Q: What surface of the target does this minibinder cover?

A: The target is a bacterial four-helix bundle protein. The 73-residue binder lies across its C-terminal helix and reaches the neighbouring N-terminus and a patch where a loop enters another helix.

Q: Here is the target: MKNIAAEKSYAFAVKIVQLCRKTSDLHRESVLTRQLLRSGTSIGANVEEAIGGQSRRDFASKIGIAYKEARETHYWLRLLQDSGIIEEETARRYLEDCQELKRILAATLLTINGTRSR

And the starting binder: DDDDDEEQEEEDAKTSRIFESVMREFFPGKRAENIINAAARFRKKLPGLPMEDVQFEFFRSEAFTRAFNGLDQ

The two are predicted to dock like this:
């Protein structure tokens, strides 16, 4: 992969799949795990659509959606950590990766939009 | 047409300042500077393109990836 957002979001999606599989097996928790799986893998799907788009508008729109999914993923990870379903140290690593994605996506959006608050 | 060129240069300067400010806000100092320098080098490959279009191409490029990872030259 050539694009940093695509590279990191795909790697993160693989990690999310692994985490969700392990968590479901160990704790029989499927409802919250399914939510995390959907949002965590959707980040990269939307980044891929952004890169494949031909216009600045389409790019910004898809990156915006990816950012929303990253924020939702961060929420699910915190919830699973604070509820004791995921061990604190494990959750911390995923939260760090998710926050890095959020920063990349947010910086991209703010730059591309030019006049977005601040 | 001279007025259009000056207006575009002013917009490019503004767009560059926003980009640099955002990079420095969101990324550690060395990473931010790597990205900013890589974007400047990338721009030289796209002469005549408005800065906003340069940045659109840069964010999609391997140059952004290399700078982010500290691998650019």

How are swaps in the binder judged?

A: Structures and binding changes alike are computed, not measured, with a model assessing each predicted interface.

Q: Binder E52 rests against target R56 and hydrogen-bonds to it through the backbone. What does E52→A do?

A: It is predicted to be tolerated, and the start remains the running best. Alanine keeps the backbone bond, which suggests the glutamate side chain adds little here.

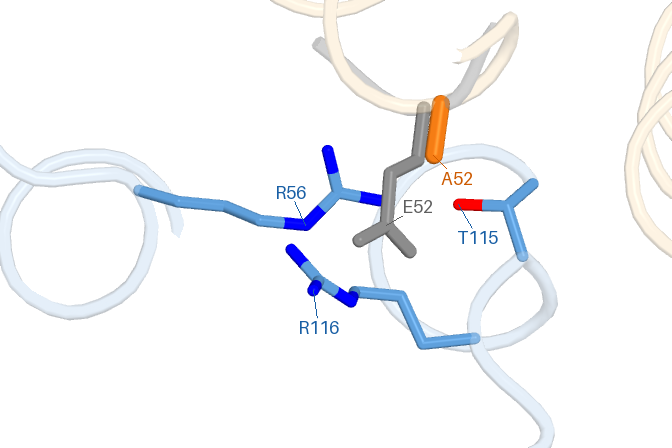
E52→A near target R56, T115 and R116, with the old side chain gray, the new one orange and target residues blue. Each close-up shows one of several predicted models, with close polar atoms joined by dashes; some don't hold up in repeat predictions, and the text doesn't count them.

Q: Binder E11, in helix 1, has no lasting contact with the target. What about E11→L?

A: Predicted affinity is about the same, so the swap is left behind. Leucine finds no steady partner either.

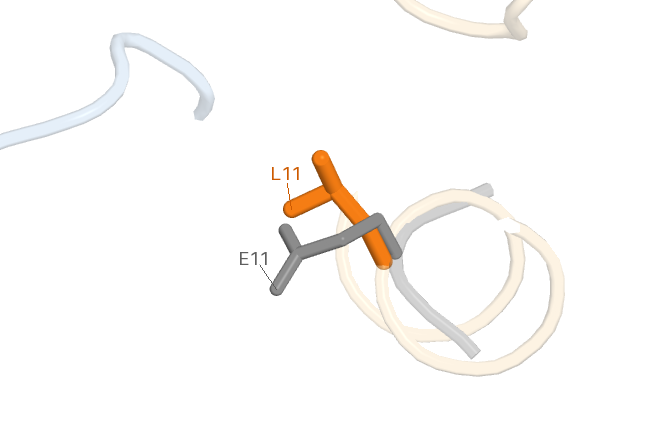
E11→L, with no target residue near enough to draw.

Q: Binder F59 lies against the target's own F59, T108, T111 and I112, while binder T65 hydrogen-bonds to the backbone of target K2 and I4. How do F59→H and T65→F fare together?

A: The pair is predicted to be harmless, but is not kept. Histidine hydrogen-bonds to target T108 and T111, and phenylalanine spreads over target K2, N3, I4 and E7. The new contacts may offset the lost ones.

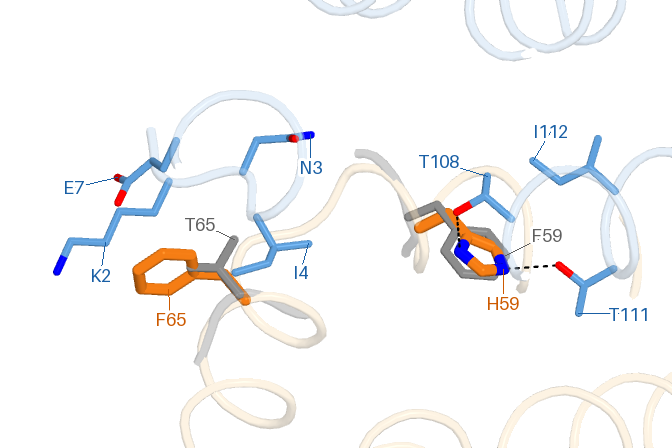
F59→H and T65→F with target K2, N3, I4, E7, T108, T111 and I112.

Q: What about F19→T with E62→Y? Binder F19 touches target T111, and E62 has no steady partner.

A: This design is predicted to bind far worse. Threonine still meets target T111 and tyrosine reaches target M1, but binder F59 loses target F59 and I112. Perhaps the ring at 19 supports nearby packing, though neither swap is isolated.

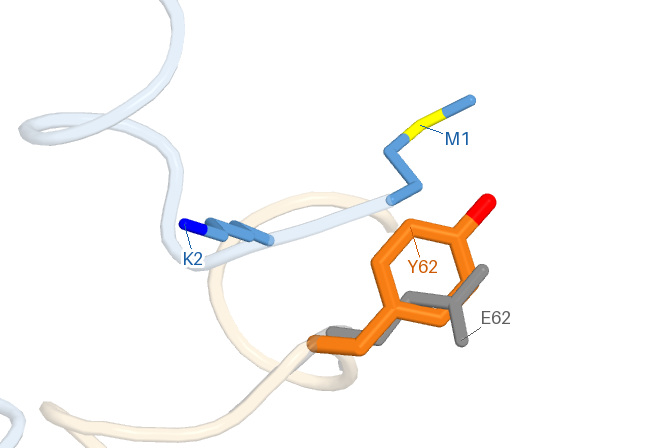
E62→Y beside target M1 and K2.

Q: In helix 4, binder F68 sits among target I4, K8, E100 and I104. What happens with F68→Y?

A: The modelled interface improves, and this design becomes the running best. Tyrosine keeps those contacts and adds a hydrogen bond to target E100, which loses its salt bridge to binder R31. Elsewhere, binder E52 trades its backbone bond to target R56 for a salt bridge. A ring with a hydroxyl tip probably suits this site, where hydrophobic residues adjoin charged ones.

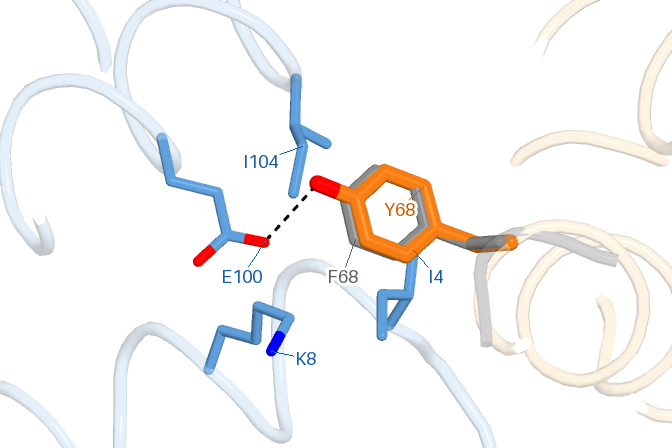
F68→Y among target I4, K8, E100 and I104.

Q: With Y68 in place, a design combines F19→Y, Q55→V, E62→K and T65→V. Beforehand, F19 touches target T111, Q55 grazes target T111 and T115, E62 grazes target K2, and T65 bonds to the target backbone. What follows?

A: Predicted affinity is far lower, and all four are dropped. Y19 still meets target T111, V55 makes only faint contact, and K62 reaches target M1. V65 touches target N3 and I4 without threonine's hydrogen bonds, and binder E52 loses its salt bridge to target R56. These losses may contribute, but no single swap can be blamed.

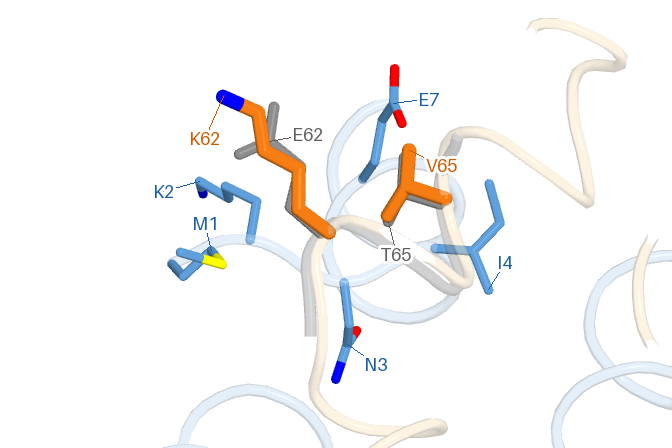
T65→V and E62→K with target M1, K2, N3, I4 and E7.

Q: And V22→I with T65→I? Binder V22 lies on target A107 and L110, and T65 bonds to target K2 and I4.

A: The modelled interface deteriorates sharply. I22 additionally reaches target T111, while I65 touches target K2, N3 and I4 without hydrogen bonding. Crowding at 22 or a poor fit at 65 could be responsible. The missing bonds are unlikely to be the whole story, since the tolerated design with T65→F lacks them too.

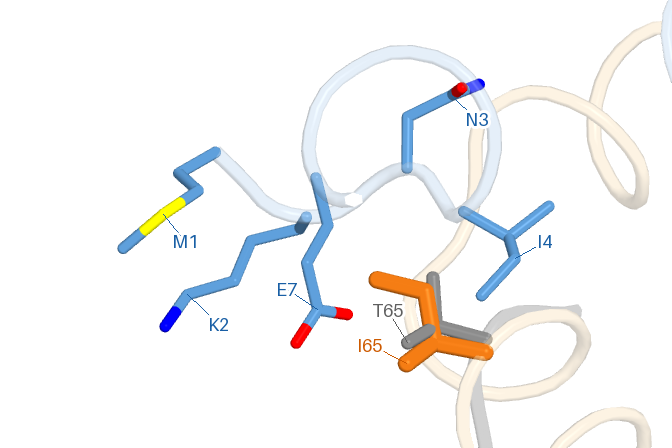
T65→I with target M1, K2, N3, I4 and E7.

Q: Binder K14 makes no steady contact with the target. Does reversing its charge with K14→D matter?

A: The design is predicted to bind about as well, and lysine stays. Aspartate also lacks a partner, which probably explains the indifference.

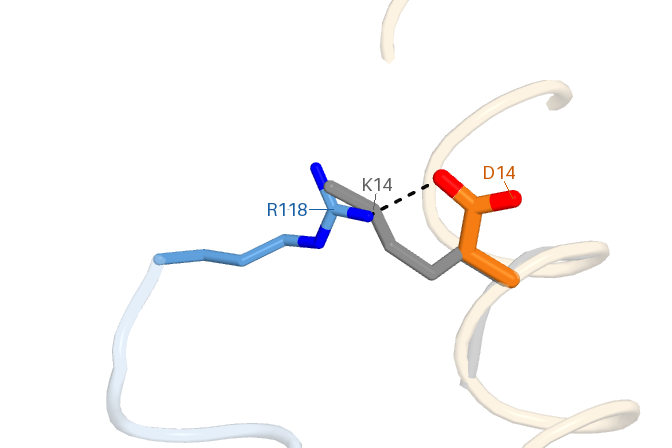
K14→D near target R118.

Q: What if that same unengaged lysine becomes a ring, K14→Y?

A: This is predicted to be tolerated, leaving the running best unchanged. Tyrosine only brushes target G114, apparently too lightly to matter.

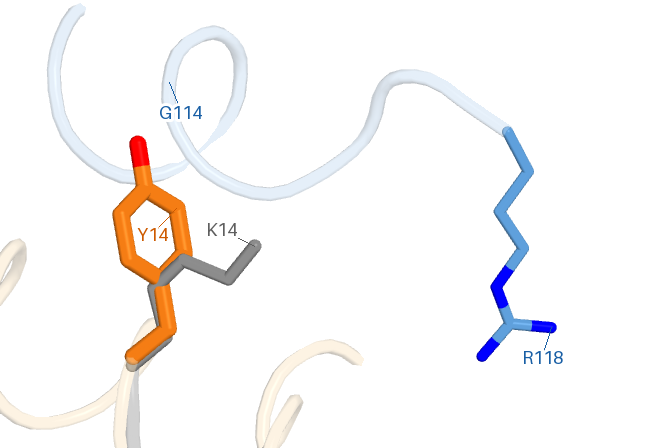
K14→Y near target G114 and R118.

Q: Binder R60, in helix 3, leans on target F59. How does R60→W do?

A: It is predicted to be very damaging. Tryptophan still touches target F59, but binder F59 loses that residue and binder F56 loses target S55. The bulky ring may unsettle helix 3, though such losses also appear in milder outcomes and do not explain the size of this one.

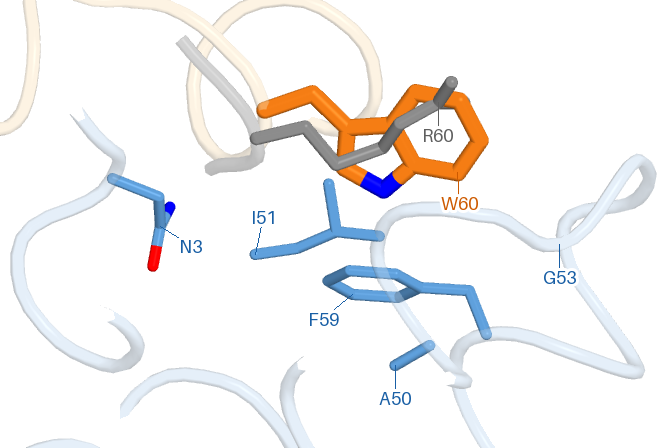
R60→W with target N3, A50, I51, G53 and F59.

Q: Binder F64 contacts target I4 and I104. What does F64→M bring?

A: The swap is predicted to be harmful, so phenylalanine stays. Methionine reaches only target I4. A broad, rigid ring probably fills this hydrophobic space better than a flexible chain.

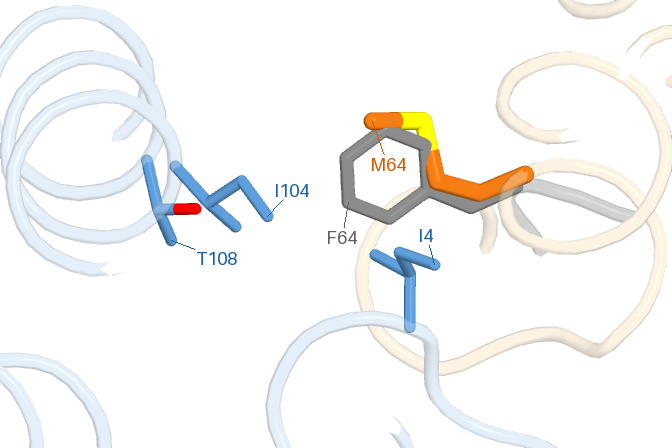
F64→M with target I4, I104 and T108.

Q: Binder E11 still has no steady partner. What about E11→R?

A: Predicted affinity hardly moves, and glutamate stays. Arginine, like leucine, makes no lasting contact, so charge here seems unimportant.

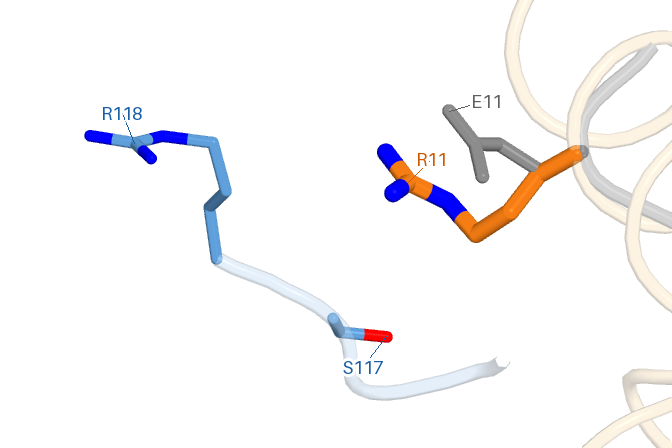
E11→R near target S117 and R118.

Q: Binder I18 skims target G114 and T115, and binder Q55 skims target T111 and T115. What comes of I18→H with Q55→I?

A: The design is predicted to bind better, and both swaps join Y68 in the running best. Histidine hydrogen-bonds to the backbone of target L110 and rests on target T111 and G114, while isoleucine settles against T111 too. Firming up marginal contacts is the likely benefit, though the credit cannot be divided.

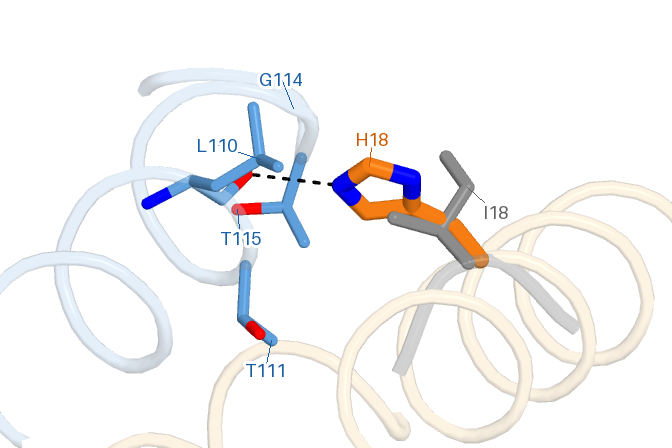
I18→H with target L110, T111, G114 and T115.

Q: Consider F26→Y, L49→E, E52→D and N69→L. Binder F26 covers target R103, A106, A107 and L110, and L49 has no steady contact. E52 salt-bridges to target R56 and touches target T115 and R116, while N69 grazes target I4. What is the result?

A: Together they are predicted to be harmless, and none is carried forward. Y26 keeps most of the packing and makes a backbone hydrogen bond to target R103, E49 stays unengaged, D52 keeps the salt bridge, and L69 rests on target I4. The main interactions seem simply to be preserved.

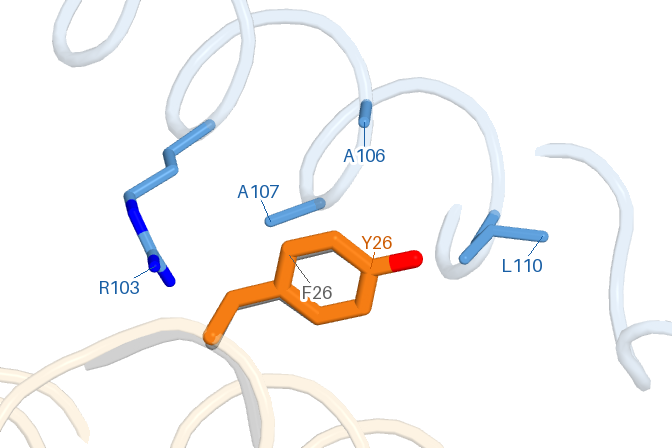
F26→Y with target R103, A106, A107 and L110.

Q: What about V22→W, E52→Y, F59→L and S61→W? Binder V22 touches target A107 and L110, E52 pairs with target R56, F59 covers target T108, T111 and I112, and S61 brushes target K2.

A: The set is predicted to be severely damaging and is discarded. W22 loses target A107, L59 loses target T108, Y52 replaces the salt bridge with a hydrogen bond, and W61 reaches target I51. Too much bulk at 22 and too little at 59 may spoil the fit along the target helix, but the effects are entangled.

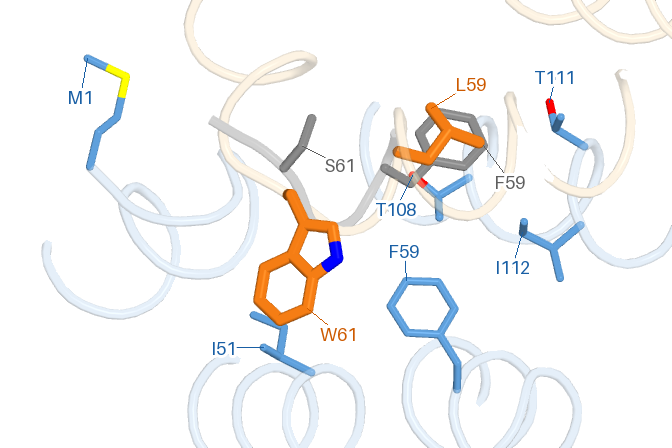
F59→L and S61→W with target M1, I51, F59, T108, T111 and I112.

Q: Another design has T15→N, E33→Q, E52→A and N69→L. Binder T15 touches target T115, E33 has no steady contact, E52 engages target R56, T115 and R116, and N69 grazes target I4. How does it fare?

A: The combination is predicted to be advantageous and becomes the running best. N15 adds a hydrogen bond to the backbone of target R116. A52 makes a backbone bond to target R56 and nestles against target R116 and S117, while binder D53 bonds to that serine. L69 covers target M1 and I4, and Q33 stays unengaged. Closer contact with both ends of the target may explain the gain, though no swap is isolated here.

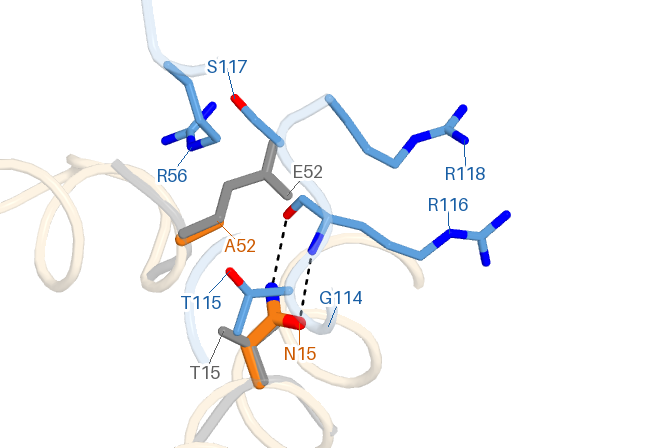
E52→A and T15→N with target R56, G114, T115, R116, S117 and R118.

Q: Which design is best overall?

A: That one, which is predicted to bind far better than the start and has a confidently modelled interface. It carries T15→N, I18→H, E33→Q, E52→A, Q55→I, F68→Y and N69→L: DDDDDEEQEEEDAKNSRHFESVMREFFPGKRAQNIINAAARFRKKLPGLPMADVIFEFFRSEAFTRAYLGLDQ

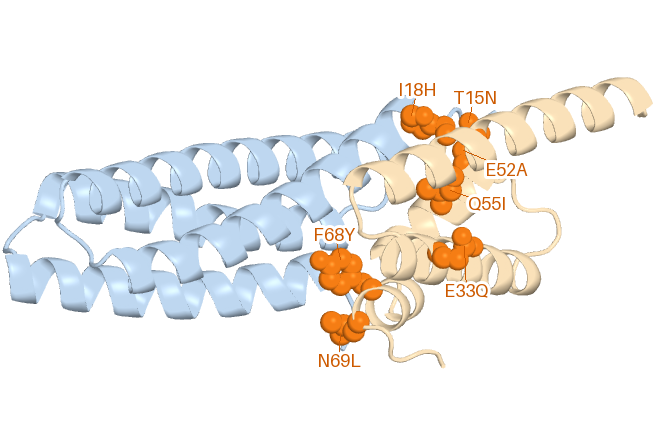
The final complex, with the target pale blue, the binder pale orange and side chains that differ from the start as orange spheres.

Q: So what does this target want from a binder?

A: The predictions favor a largely aromatic core. Binder F19, V22, F26, F27 and F59 cover the target's C-terminal helix, while binder F56 and R60 hold the patch around target F59. Near target I4, they favor phenylalanine at 64 and a tyrosine at 68 that can hydrogen-bond to target E100.

Around that core, they favor polar side chains that reach the target's backbone, as binder N15, H18 and T65 do, along with a small residue at 52 and aliphatic ones at 55 and 69. Most of these preferences rest on combined swaps. Binder positions 11 and 14 accept every replacement tried.

They argue most directly against tryptophan at binder position 60 and methionine at 64. With less certainty, they also discourage replacing F19, enlarging V22, shrinking binder F59 to leucine, or putting valine or isoleucine at 65.